# Mutating a nanobody against an ArsR family regulator

The target is an ArsR family transcriptional regulator from the Rhizobium/Agrobacterium group.

Target sequence: MNNISLAEQPDFVETSAALLQAMANPARINILIILAEREVSVGPLSELVGLSQSALSQHLAKLRQAGLVSTRREAHTVYYICKSSAVLRILAILSEFYTKRTFFDT

Starting nanobody, numbered sequentially along the chain: EVQLVESGGGLVQPGRSLTLSCAASGFLSRFFLVGWYRQAPGKQRELVAAIFLKYTEYADSVKGRFTISRDNAKNSIYLQMNSLRPEDTALYYCAAVEPFLNPRVYWGQGTQVTVSS

Co-folded model of the target and the binder:
């Protein structure tokens, strides 16, 4: 008599909620959009997103702790990048709703 | 300060092609979402095509006929329009979305495309 045990999987609901929670901030969404295109160090990134370097560093720490961005060091400079396909695909879907909604905003 | 200026519109026969260009006065690379919209007489403005990062989106009515592209080095957004139809007649607008903390949609003045015999 053979039983096939179904593998235990991380809960889809909890995993999805954790991902979305890490993204759920206007500054962090903006940071992720920029870092999805190219690596950027803290100074230039703070100018692009309009944050102080200290506020930016707090957001980057949250994103790094959630695994949504990674770093590379070159000499005395730390560069950040986002290579998460999940983040990229979520943002792309959100952009489609945004672009279509402009015809129905009154 | 960013200004968007469209060009390349005109009067063309059905089945012909046009390329629209949109020149940005600032650094286009700072805009993560750019696109083309159109408005025909008596109709609401509608999306034609958009670029978000590496992703493109097209209205169903133009899929397979129109192609959007951007060239950040030239600060330009393009719309290649092939197999034009009379129903493509509209004023075409370029649009770019400002970064999240100061949300603003920049619009050009528009370029007219007229498709008729």
């Amino acid at each position: 008599m053979n039983n096939i045990s179904l593998a235990e999987q991380p809960d889809f609901v909890e995993t999805s909620a954790a991902l979305l929670q890490a993204m759920a901030n206007p500054a962090r969404i903006n940071i992720l959009i920029i870092l999805a295109e190219r690596e950027v160090s803290v100074g230039p990134l703070s100018e692009l997103v309009g944050l102080s370097q200290s506020a930016l560093s707090q957001h980057l720490a949250k994103l790094r702790q959630a695994g949504l961005v990674s770093t590379r060091r070159e000499a005395h400079t730390v560069y950040y990048i986002c290579k998460s396909s999940a983040v990229l695909r979520i943002l792309a879907i959100l952009s489609e709703f945004y672009t279509k909604r402009t015809f129905f905003d009154t | 300060e960013v200004q968007l200026v469209e060009s390349g519109g005109g009067l063309v026969q059905p089945g012909r092609s046009l390329t629209l260009s949109c020149a940005a006065s600032g650094f286009l690379s700072r805009f993560f979402l750019v696109g083309w919209y159109r408005q025909a007489p008596g109709k609401q403005r509608e999306l034609v095509a958009a670029i978000f990062l590496k992703y493109t989106e097209y209205a169903d009515s133009v899929k397979g006929r129109f192609t959007i592209s951007r060239d950040n080095a030239k600060n330009s957004i393009y719309l290649q329009m092939n197999s034009l139809r009379p129903e493509d007649t509209a004023l075409y607008y370029c649009a770019a979305v400002e970064p999240f903390l100061n949300p603003r949609v920049y619009w050009g003045q528009g370029t007219q495309v007229t498709v008729s015999s």

All structures and binding effects here are computational predictions, not measurements.

## Trial 1

The mutation is K to M at position 54, in the binder's CDR2, where lysine only grazes target L88. In this variant, the binder's predicted hold on the target is far weaker. No reliable pose emerges, and so slight a contact does not explain the loss. The starting design remains the incumbent.

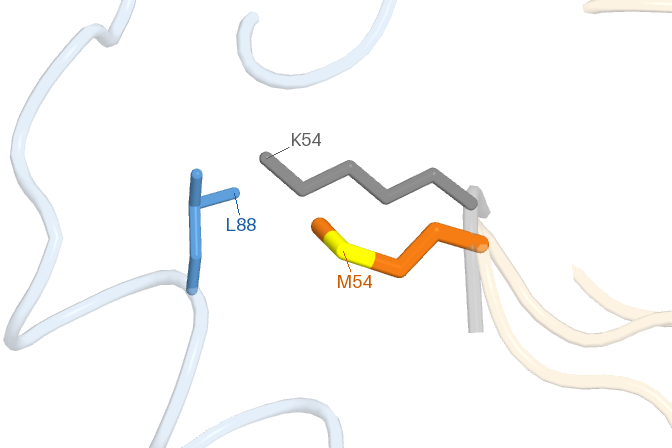
K to M at position 54 near target L88, with the old side chain gray, the new one orange and target residues blue. These views use one predicted model apiece and draw its polar contacts as dashes; the text counts only contacts that most of the models share.

## Trial 2

The mutation is E to N at position 57. This CDR2 glutamate hydrogen-bonds to target T99 and forms a salt bridge with K100, but lies against the like-charged E96. With asparagine in place, predicted binding rises, and the variant becomes the incumbent.

N57 keeps only the contact with target E96. Binder A50 gains target T99, and binder F100 moves from target P26 and N30 to L48. Relief of charge repulsion probably outweighs the lost polar bonds.

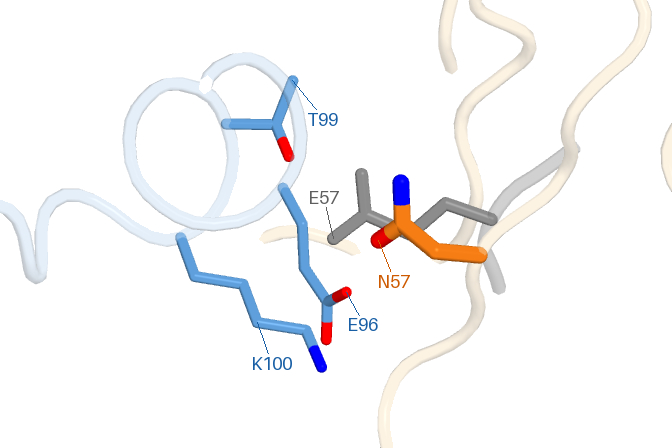
E to N at position 57, with target E96, T99 and K100.

## Trial 3

The mutation is N to Y at position 57, where asparagine rests on target E96. Introducing tyrosine is predicted to lower binding, so N57 stays. Y57 hydrogen-bonds to target S95 and the A92 backbone, while binder L101 loses target G50. Accommodating the ring may cost more than the new bonds return.

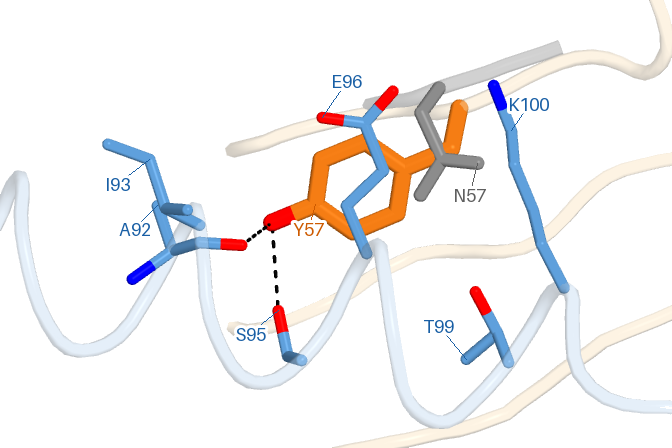
N to Y at position 57, with target A92, S95 and E96.

## Trial 4

The mutation is F to Y at position 100, a CDR3 residue touching target L48. Modelled engagement of the target persists about unchanged, and the incumbent stands. Y100 keeps target L48 and adds I34, while binder F52 loses target I33. The hydroxyl seems tolerated without bringing a benefit.

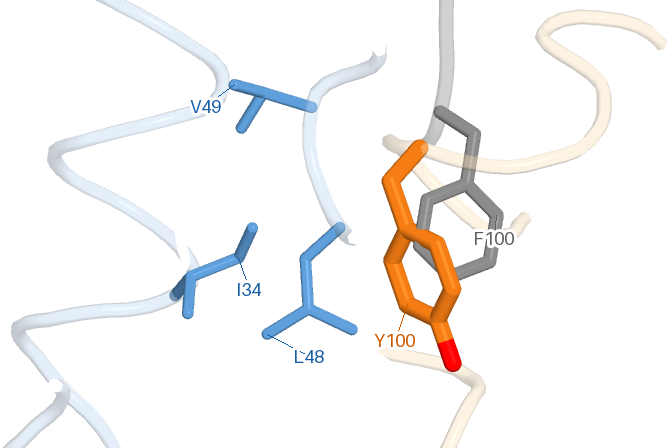
F to Y at position 100, with target I34, L48 and V49.

## Trial 5

Two CDR2 mutations come together: L to R at position 53 and Y to Q at position 58. The leucine lies against target E37, and the tyrosine brushes K100. In this variant, the binder's predicted hold is weaker, and neither is kept.

R53 shifts to target A36, hydrogen-bonding to its backbone, while Q58 remains peripheral. Losing the leucine's packing may matter, but this pair cannot separate the causes.

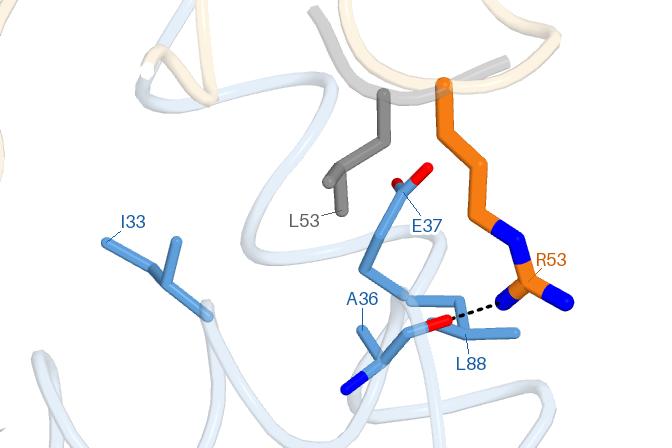
L to R at position 53, with target A36 and E37.

## Trial 6

L to K at position 53 alone replaces the leucine beside target E37. With lysine in place, computed binding falls, so L53 stays. K53 hydrogen-bonds to the target's A36 backbone and reaches L88, but forms no salt bridge with E37. A nearby acid apparently does not make this a good site for positive charge.

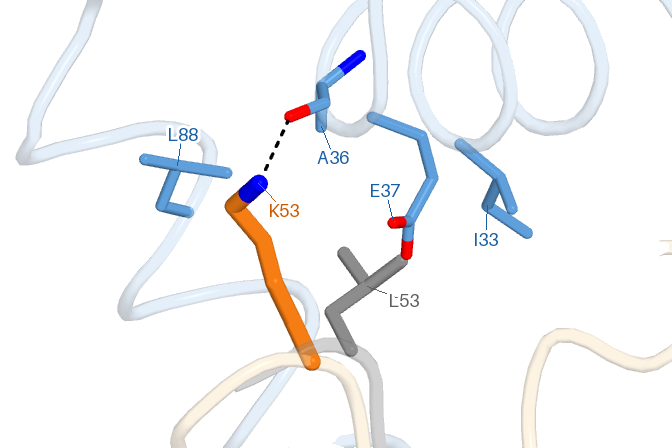
L to K at position 53, with target A36, E37 and L88.

## Trial 7

The mutations are F to L at position 32, in CDR1, and L to F at position 53. The old residues touch target I33 and E37, respectively. Introducing both is predicted to lower binding sharply, and they are dropped. The variant has no dependable pose. A ring at 53 might crowd the target helix, though either change could be responsible.

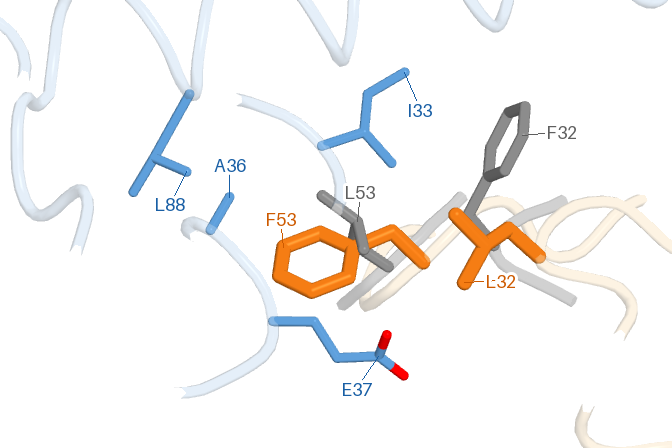
F to L at position 32 and L to F at position 53, with target I33 and E37.

## Trial 8

The mutation is Y to E at position 55, where the CDR2 ring covers target L88 and A92. Predicted engagement wanes steeply, so Y55 stays. No convincing complex forms, plausibly because a carboxylate is costly to bury on this nonpolar patch and cannot replace the ring's packing.

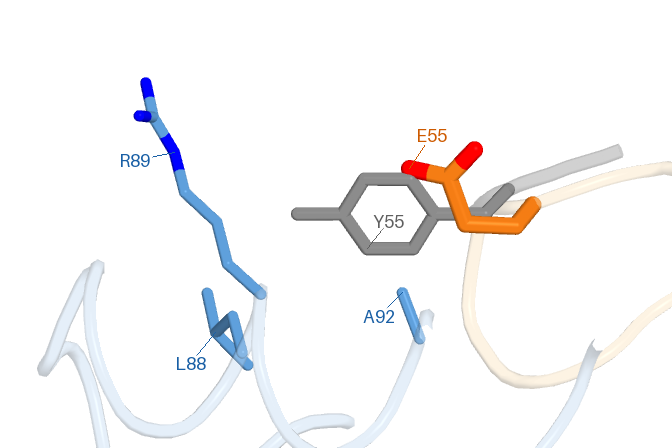
Y to E at position 55, with target L88, R89 and A92.

## Trial 9

The mutations are L to W at position 33 and L to V at position 53. Binder L33, in CDR1, sits against target Y98 and T99, and binder L53 against target E37. In this variant, the modelled hold is far weaker, and the incumbent stands.

The pose shifts. W33 hydrogen-bonds to target T99 but loses Y98, and V53 touches target A36. Binder R70 gains a salt bridge to target E37, while binder L47, A50 and F52 each lose packing. The bulky indole may displace the binder, although its effect is not isolated.

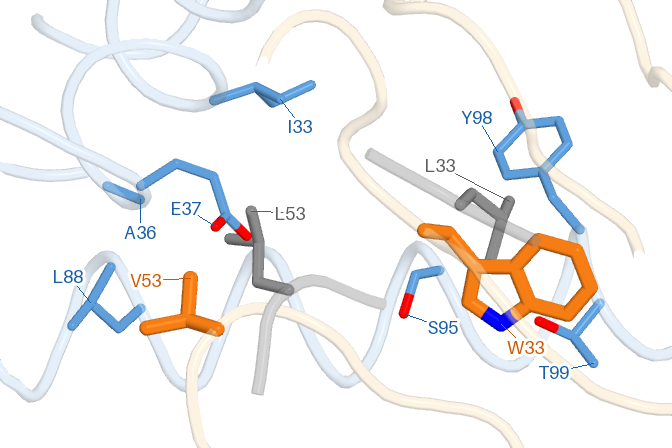
L to W at position 33 and L to V at position 53, with target A36, E37, Y98 and T99.

## Trial 10

L to R at position 53 is paired with F to Y at position 100, replacing residues that touch target E37 and L48, respectively. With both in place, predicted binding falls, and neither is kept. Both contacts survive, and R53 hydrogen-bonds to the target's A36 backbone. Since Y100 alone is about neutral, arginine is the likelier cause.

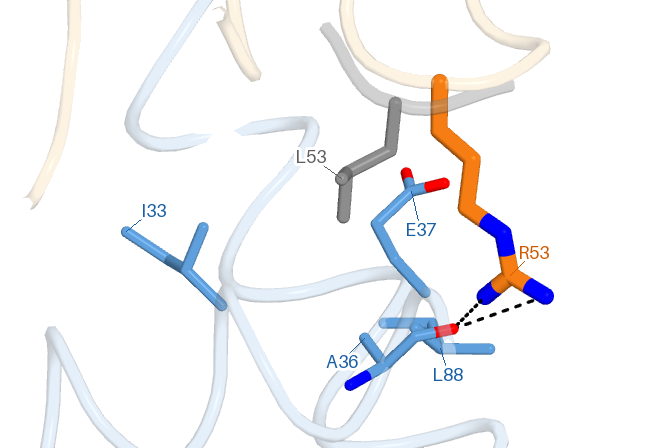
L to R at position 53, with target I33, A36 and E37.

## Trial 11

The mutations are F to Y at position 32 and L to Y at position 33. The phenylalanine contacts target I33, and the leucine target Y98 and T99. Introducing both tyrosines is expected to lower binding greatly, so the incumbent stays. No trustworthy pose results. Extra bulk or buried hydroxyls could be the difficulty.

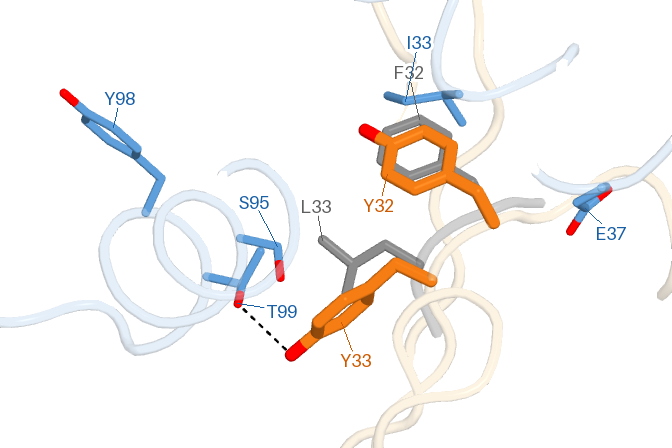
F to Y at position 32 and L to Y at position 33, with target I33, Y98 and T99.

## Trial 12

Y to E at position 55 accompanies L to F at position 101. The tyrosine covers target L88 and A92, and the CDR3 leucine meets target V49 and G50. Computed engagement wanes severely, and both are discarded. The binder cannot be placed reliably. E55 alone does the same, so this says little about F101.

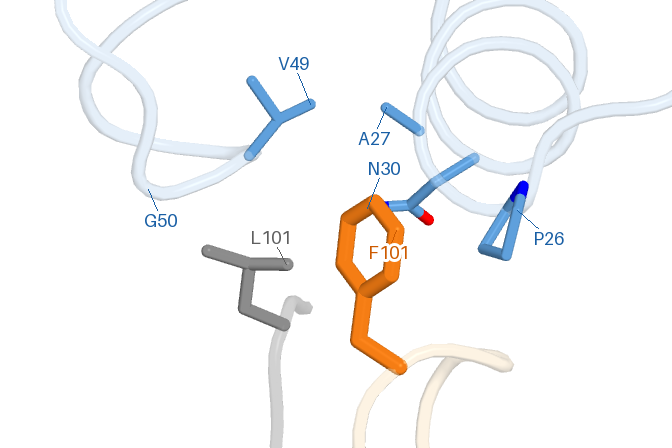
L to F at position 101, with target N30, V49 and G50.

## Trial 13

The mutations are Y to K at position 55 and L to I at position 101, altering the same contacts with target L88, A92, V49 and G50. In this variant, the predicted hold is far weaker, and the incumbent stands. The pose is uncertain. The patch under position 55 may reject either charge, though I101 could contribute.

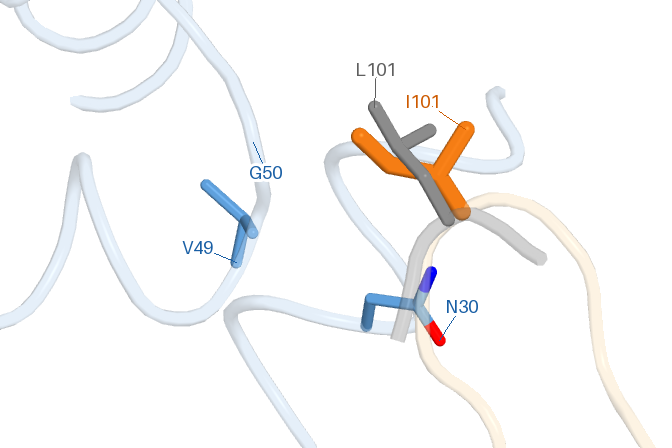
L to I at position 101, overlaid on the incumbent's pose, with target N30, V49 and G50.

## Trial 14

The mutation is N to R at position 57, where asparagine touches target E96. With arginine in place, predicted binding falls steeply, so N57 stays. No credible pose shows why. Although its charge complements E96, arginine may be too long or be repelled by target K100.

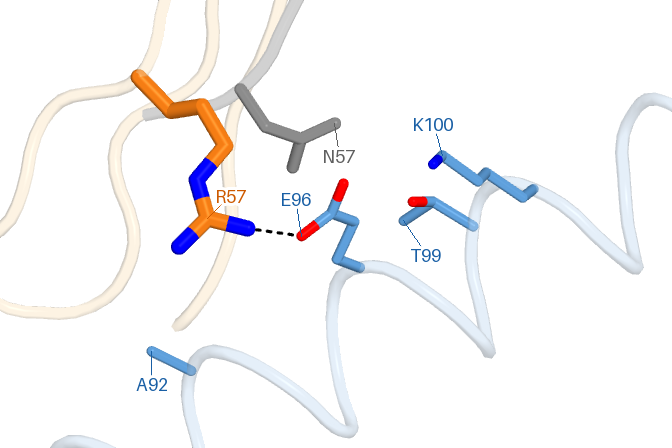
N to R at position 57, with target E96, T99 and K100.

## Trial 15

The mutations are L to H at position 53, which contacts target E37, and Y to W at position 58, which skims target K100. Introducing them is predicted to lower binding, and neither is kept. H53 hydrogen-bonds to target E37, while W58 finds no lasting partner. A polar bond may poorly replace leucine's packing, but the tryptophan could also matter.

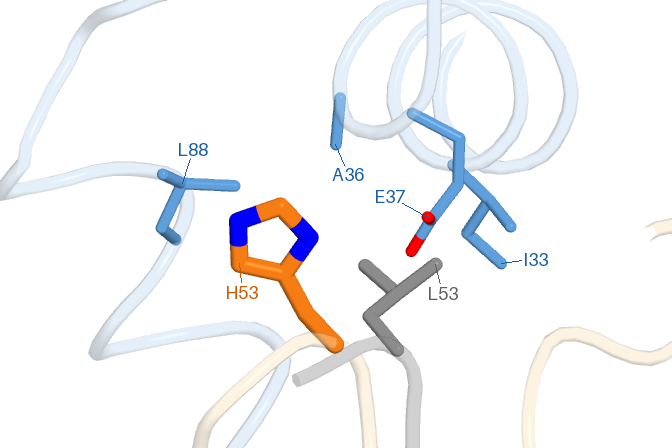
L to H at position 53, with target A36 and E37.

## Trial 16

The mutations are F to P at position 32 and P to L at position 99. Binder F32 touches target I33, and P99, in CDR3, makes a backbone hydrogen bond to target N30. Predicted engagement intensifies, and this variant becomes the incumbent.

P32 and L99 both sit against target I33. Binder F100 leaves target L48 for N30, I33 and I34, and binder L101 loses target G50. Nonpolar packing around target I33 probably explains the gain, which cannot be assigned to either mutation alone.

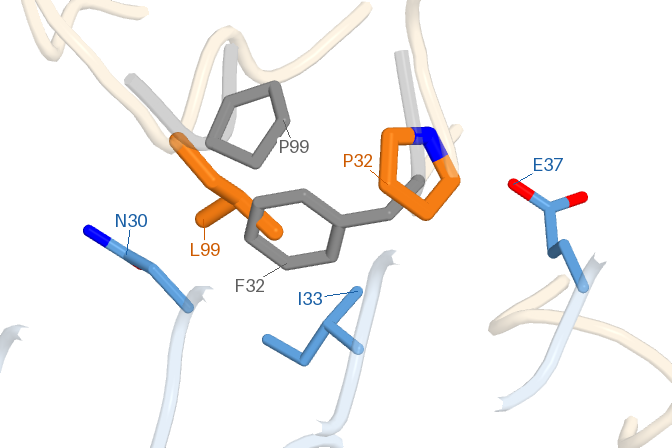
F to P at position 32 and P to L at position 99, with target N30, I33 and E37.

## Trial 17

The mutations are R to D at position 30 and L to T at position 53. The CDR1 arginine has no stable target contact, and the leucine lies on target E37. In this variant, the modelled hold is weaker, so the incumbent stays. D30 is also unengaged, and T53 still touches target E37. Despite added contacts elsewhere, the smaller, more polar threonine may pack less well.

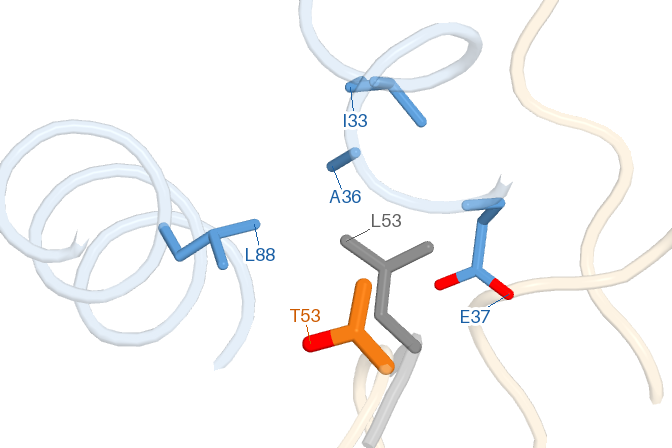
L to T at position 53, with target A36 and E37.

## Trial 18

R to D at position 30 now accompanies F to Y at position 100. The arginine lacks a steady partner, and the phenylalanine contacts target N30, I33 and I34. With both in place, predicted binding stays roughly level, and the incumbent stands. D30 remains unengaged, and Y100 keeps target I33 and I34 but loses N30. Both appear tolerated, which points to T53 as the liability in trial 17.

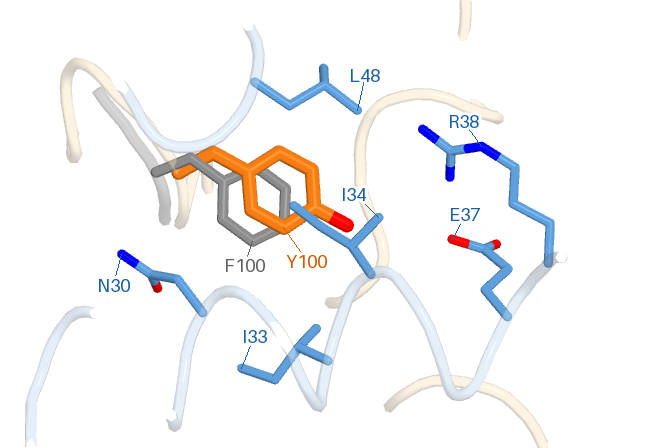
F to Y at position 100, with target N30, I33 and I34.

## The final design and what the predictions favor

The best design comes from trial 16 and carries F to P at position 32, E to N at position 57 and P to L at position 99. It is predicted to bind far better than the start, with moderate confidence in the modelled interface.

Final sequence: EVQLVESGGGLVQPGRSLTLSCAASGFLSRFPLVGWYRQAPGKQRELVAAIFLKYTNYADSVKGRFTISRDNAKNSIYLQMNSLRPEDTALYYCAAVELFLNPRVYWGQGTQVTVSS

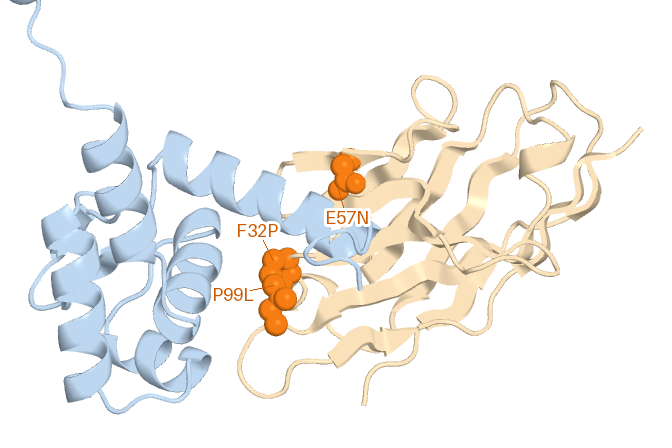
The final complex, with the target pale blue, the binder pale orange and side chains that differ from the start as orange spheres.

The predictions favor nonpolar coverage of the target's helices. Binder P32, F52, L99 and F100 surround target I33, with tyrosine also tolerated at 100, and binder L101 covers target L48 and V49. Binder F52 also spans target L91, A92 and S95, beside the ring of binder Y55 on target L88 and A92. Binder L33, L47, A50 and V97 pack along target Y98 to K100, supported by hydrogen bonds from binder Y37 and Y58.

Near the target's acids, the predictions prefer uncharged side chains: leucine at 53 against target E37, and compact asparagine at 57 against target E96. They also favor keeping binder K54, for unclear reasons. They disfavor charge at 55, charge or bulk at 57, and basic residues at 53. On the weaker evidence of paired mutations, they also discourage other replacements at 53 and large aromatics at 33.